# Shaping a minibinder against a DUF3168 protein

The target is a DUF3168 domain-containing protein from Oceanibaculum, or possibly one domain of it.

Target sequence: MEQALAAWLLAQLPVAAILGARLYPLVLPQEGQLPAATYQRIGADIEYDLDGPAGLERPLVQIDCWGSSFADARGLAGAIRDALHGYAGPMGDVTVQRIIIEREADEYEAETQLYRCGADYRISVST

Starting 84-residue binder: QLINLSKEEIDYIQAFANIVLYLAERIKDKEEKKKLIEEASKYLKEFLEEAESNPSASAARKRLGKFLAKAEEIIEEYAEAAKQ

This is the structural model for those sequences.
């Protein structure tokens, strides 16, 4: 799922116009260019999505947008949100039924001296 | 997946996407605009898939040349529609 999402995002022109191809799983590469984004499937607790029918899954994917300025990080996050919000259709080998943003948070990470604009996307998929 | 593209390749992807969006914004015919966006997105997807499957430096130089040629072709094809 996450890999299909990543490939799909990189082909969206408004996203590519800002991101290029700087989309990475989990962590940013050292000395990488910005703005860039990371993605990860999150599930700190095992919670059952028992309201889905057979063949329906609802992964939660965290996408963090990183920039050396807030405007860069926010601009990238906005482009990604615009691409994903309300999308339904093919994504790799799966069909996306709906995407909901469950959480958004912006912050400055003092340890890295980077701005982070993060969002959690609930993606309902059928296979 | 990690796509290890050179800075040059990333810069060209950004430039291509920006030029395509600029052209699309100026095209008044909705069908033509949609056609441009779909063709450009499809080609970008194909480029990224090729880069992932063959990461050698020799292959990278060749696919960049193909990318530039195709990008120019798409831009030229839709440039007149963008003028009206």

The site is a largely helical, nonpolar stretch near the target's N-terminus, including L10, A11, L13 and A17, followed by a loop carrying G20, A21 and R22. All structures and outcomes here are computed, not measured.

Each mutant is built from the incumbent, the best design so far, and compared with it. Replacements always refer to the binder.

## E52Y

Q: How does E52Y fare?

A: It scores about level with the incumbent, which stays. Neither glutamate nor tyrosine at this helix 2 position touches the target steadily.

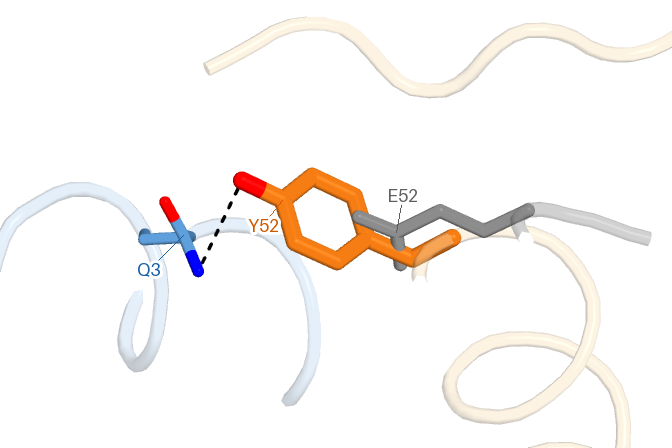
E52Y near target Q3, with the old side chain gray, the new one orange and target residues blue. Dashes in these pictures mark polar contacts in a single prediction; the text counts only contacts that most of the models share.

## L21F and L44R

Q: What follows from L21F with L44R?

A: The mutant scores far below the incumbent, with no reliable docking. Binder L21 (helix 1) rests on target L13, and L44 (helix 2) on target A11. Bulk or charge could disturb these nonpolar contacts.

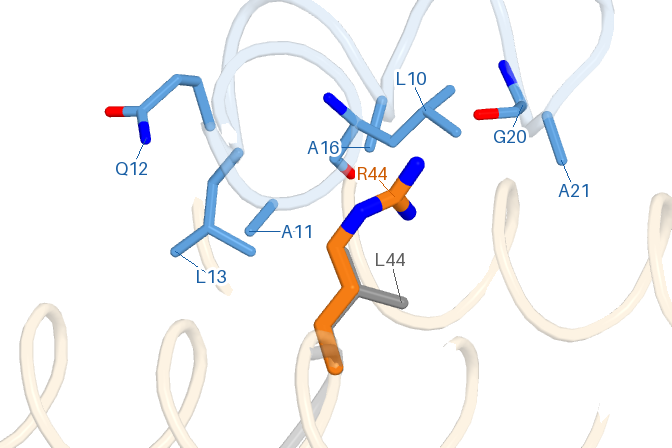
L44R, overlaid on the earlier pose, near target L10, A11 and L13.

## L21I

Q: What does L21I do alone?

A: It scores far below the incumbent, and the pose becomes uncertain. Isoleucine matches leucine in size but branches nearer the backbone, so shape appears to matter beside target L13.

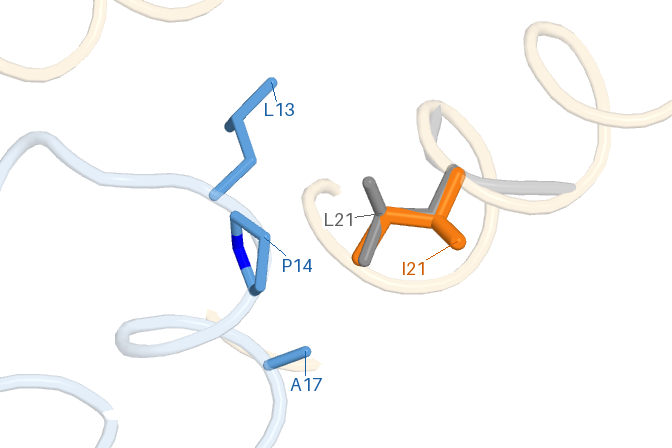
L21I, overlaid on the earlier pose, near target L13, P14 and A17.

## L2N, I13L and L48F

Q: How do L2N, I13L and L48F fare together?

A: They score far below the incumbent, without a dependable pose. In the incumbent, loop residue L2 has no steady contact, I13 (helix 1) meets target G20, and L48 (helix 2) meets target L10. Altered packing is plausible, but no replacement can be singled out.

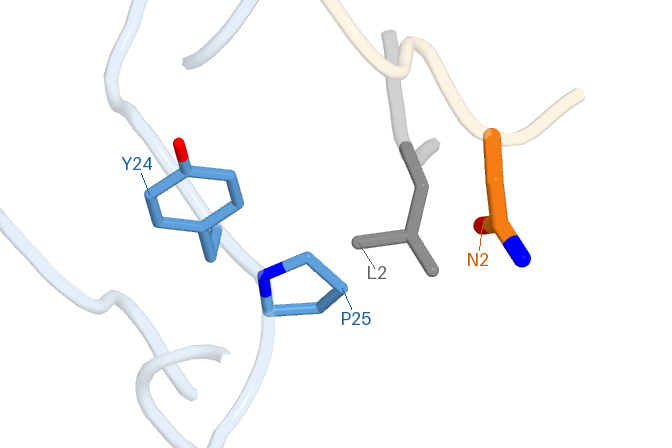
L2N, overlaid on the earlier pose, near target Y24 and P25.

## A17L, L21Q and L48F

Q: What comes of A17L, L21Q and L48F?

A: This mutant scores far below the incumbent and has no settled placement. Binder A17, in helix 1, nestles against target L13, A16 and A17, where leucine may not fit. Glutamine also brings polarity to target L13, and phenylalanine bulk to target L10.

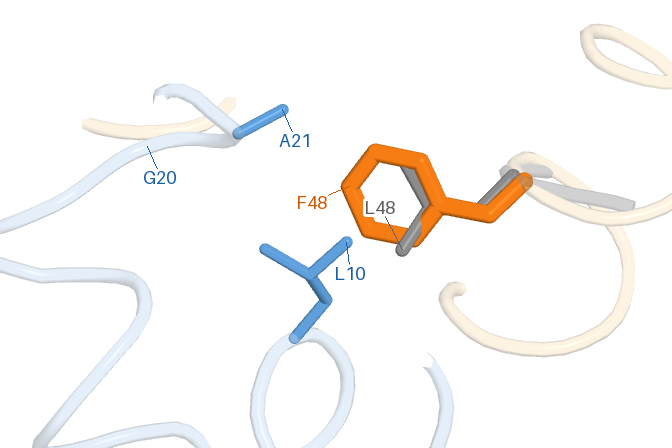
L48F, overlaid on the earlier pose, near target L10, G20 and A21.

## Q1L, I10M and A17G

Q: Where do Q1L, I10M and A17G leave the design?

A: It scores far below the incumbent, its docking uncertain. Binder Q1 only grazes the target, whereas I10 (helix 1) lies against target G20, A21 and R22. Glycine removes position 17's packing methyl and may loosen the helix, though its share is unknown.

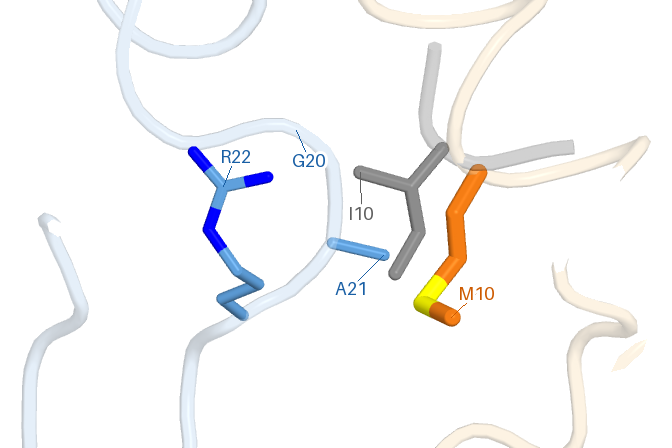
I10M near target G20, A21 and R22.

## L21F and A40S

Q: What happens with L21F and A40S?

A: The pair scores far below the incumbent, with no trustworthy pose. Binder L21 and A40 (helix 2) both touch target L13, which may be poorly served by a bulkier ring and a polar hydroxyl.

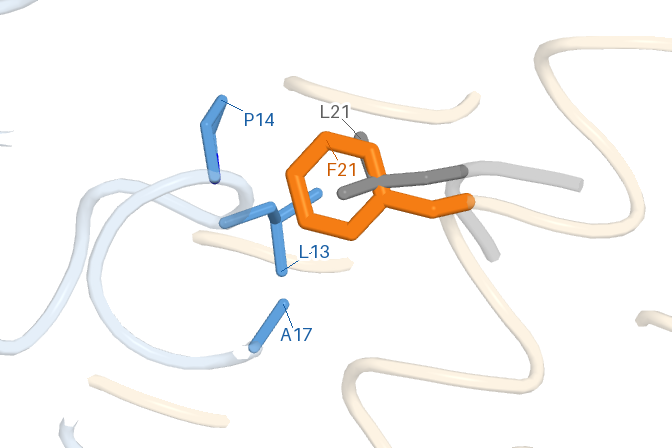
L21F, overlaid on the earlier pose, near target L13, P14 and A17.

## I10D

Q: What does I10D do alone?

A: It scores above the incumbent and takes its place. Where isoleucine only packs, aspartate forms a salt bridge with target R22 and hydrogen-bonds to the target A21 backbone, likely explaining the gain. Binder L5 also reaches target A21, while Q14 loses target G20.

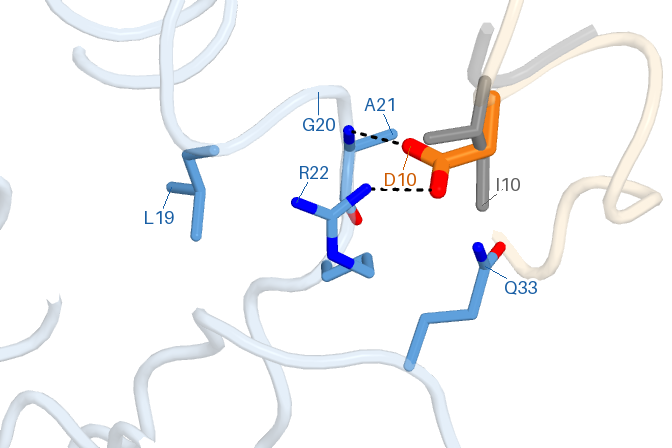
I10D near target G20, A21 and R22.

## L2H and I13F

Q: How do L2H and I13F fare together?

A: Scoring above the incumbent, this mutant succeeds it. Position 2 moves from target A6 to Y24 and P25. Binder F13 covers target A16, G20 and A21, where isoleucine meets only G20; a flat ring plausibly suits such small residues. Neighboring contacts shift too, and either replacement could contribute.

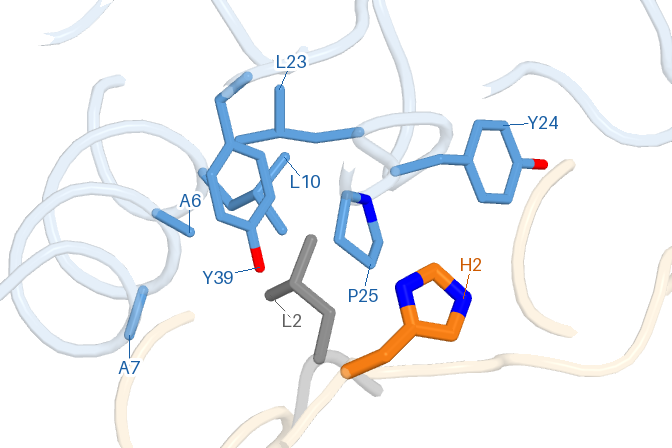
L2H near target A6, Y24 and P25.

## L21W and A40F

Q: What follows from L21W with A40F?

A: The mutant scores far below the incumbent and cannot be placed reliably. Two large rings replace smaller side chains touching target L13, probably overcrowding it.

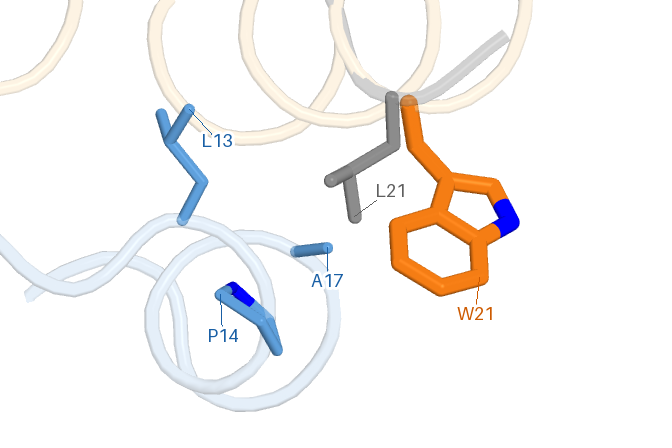
L21W, overlaid on the earlier pose, near target L13, P14 and A17.

## D10S

Q: What does D10S do alone?

A: It scores below the incumbent. Serine keeps the hydrogen bond to the target A21 backbone but loses the salt bridge and packing with target R22, suggesting that the charge matters. Binder V20 also leaves target L13.

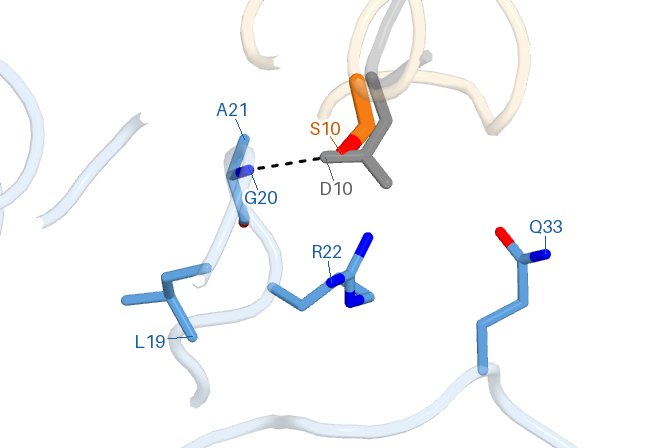
D10S near target A21 and R22.

## K7E, D10L and L48Q

Q: What comes of K7E, D10L and L48Q?

A: They score far below the incumbent, and no convincing pose remains. Binder K7 (helix 1) only brushes target Q33. Likelier causes are leucine's inability to pair with target R22 and glutamine's polarity against target L10.

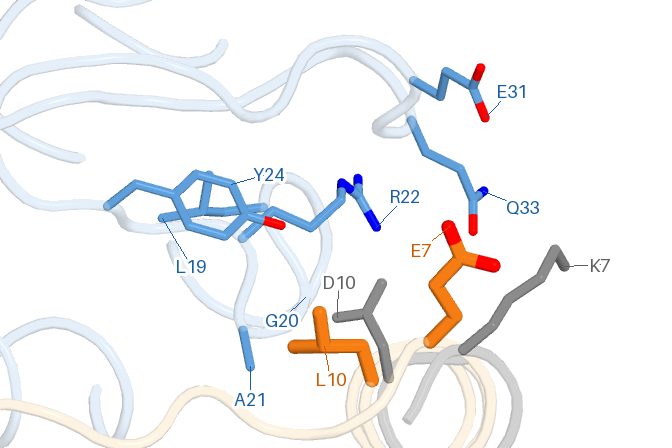
D10L and K7E, overlaid on the earlier pose, near target R22, E31 and Q33.

## N18R, K45L and E52Y

Q: Where do N18R, K45L and E52Y leave the design?

A: It scores above the incumbent, and all three carry forward. In helix 1, R18 keeps asparagine's packing and backbone hydrogen bond with target A17. In helix 2, L45 lies against target A7 and A11, where lysine merely skims A11, and Y52 now reaches target Q3. Broader packing may help, but credit cannot be divided; E52Y alone made little difference earlier.

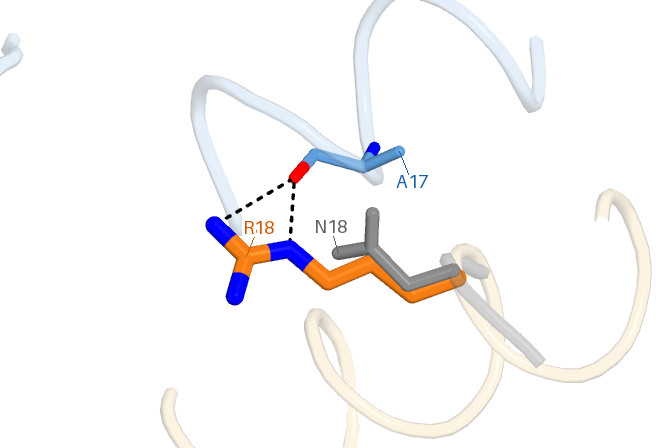
N18R beside target A17.

## L21F, I37F and A40T

Q: What happens with L21F, I37F and A40T?

A: The trio scores below the incumbent. All three positions still touch target L13, and F21 adds target P14 and A17, while binder L48 loses target A7. Larger side chains may fit less well despite touching more.

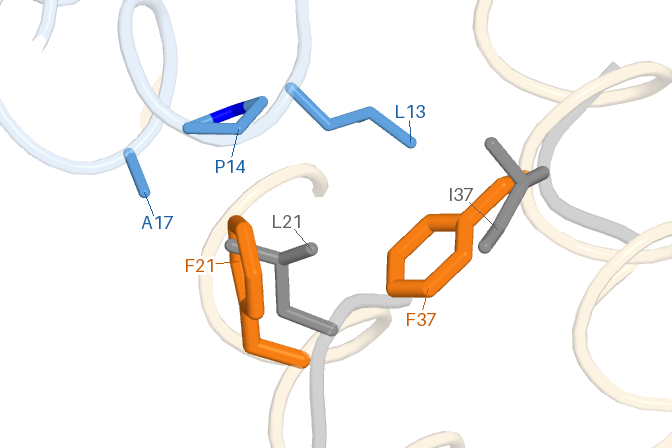
L21F and I37F near target L13, P14 and A17.

## F13M and I37V

Q: How do F13M and I37V fare together?

A: This mutant scores below the incumbent. Methionine keeps target L10, G20 and A21 but loses A16, and the shorter valine in helix 2 hardly reaches target L13. Thinner packing at either spot could be responsible, although binder A17 regains target L13.

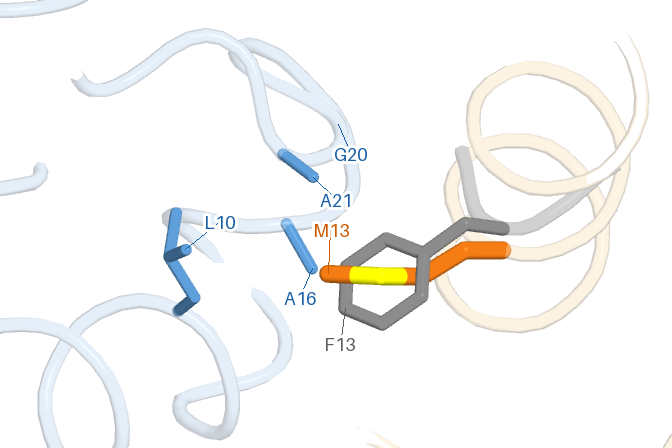
F13M near target L10, A16, G20 and A21.

## D11N and L21F

Q: What follows from D11N with L21F?

A: The pair scores below the incumbent. Position 11, in helix 1, skims target Q33 either way. F21 trades target L13 for P14, possibly the costlier change. Binder L48 also loses target A7, while Y52 gains a hydrogen bond to target Q3.

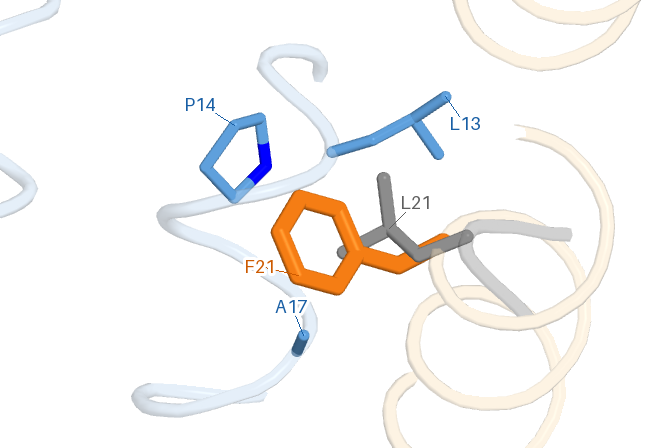
L21F near target L13, P14 and A17.

## L5Y, V20I and L21W

Q: What comes of L5Y, V20I and L21W?

A: They score below the incumbent. Loop position 5 keeps target A21, helix 1 positions 20 and 21 keep target L13, and W21 adds target P14. Binder I3 loses target A7 and Y52 loses target Q3, so the added bulk may shift the binder.

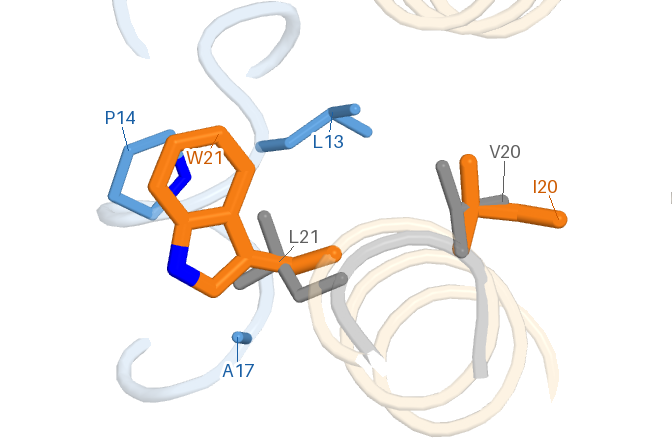
L21W and V20I near target L13, P14 and A17.

## The resulting design

The best design carries L2H, I10D, I13F, N18R, K45L and E52Y. It scores far above the start, with a confidently predicted interface.

Its sequence: QHINLSKEEDDYFQAFARIVLYLAERIKDKEEKKKLIEEASKYLLEFLEEAYSNPSASAARKRLGKFLAKAEEIIEEYAEAAKQ

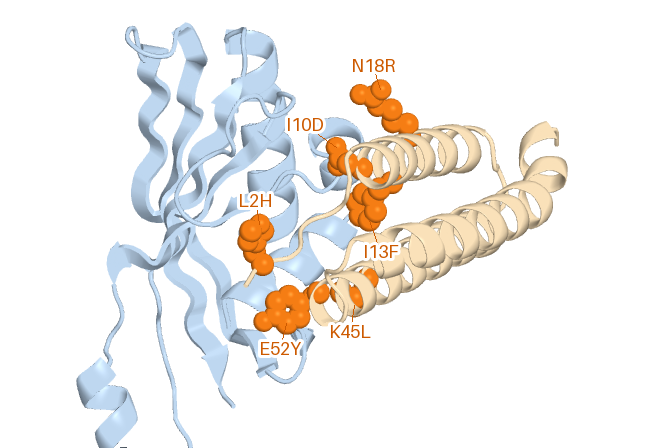
The final complex, with the target pale blue, the binder pale orange and side chains differing from the start as orange spheres.

## What this target wants

The predictions favor a close nonpolar fit around target L13, supplied by binder V20, L21, I37 and A40. Leucine is preferred at position 21: every mutant replacing it scores lower, though only isoleucine is tested alone. Binder A17 seems best left as alanine, with leucines at 44, 45 and 48 covering target A7, L10 and A11.

At the target's loop, the predictions favor aspartate at binder position 10, paired with target R22, and tentatively an aromatic ring at 13, over target A16, G20 and A21. Binder Q14, R18 and S41 supply hydrogen bonds to the target backbone, while H2 and Y52 extend the edges.

The modelled results argue against removing position 10's negative charge, crowding target L13, or putting polar side chains into the nonpolar contacts.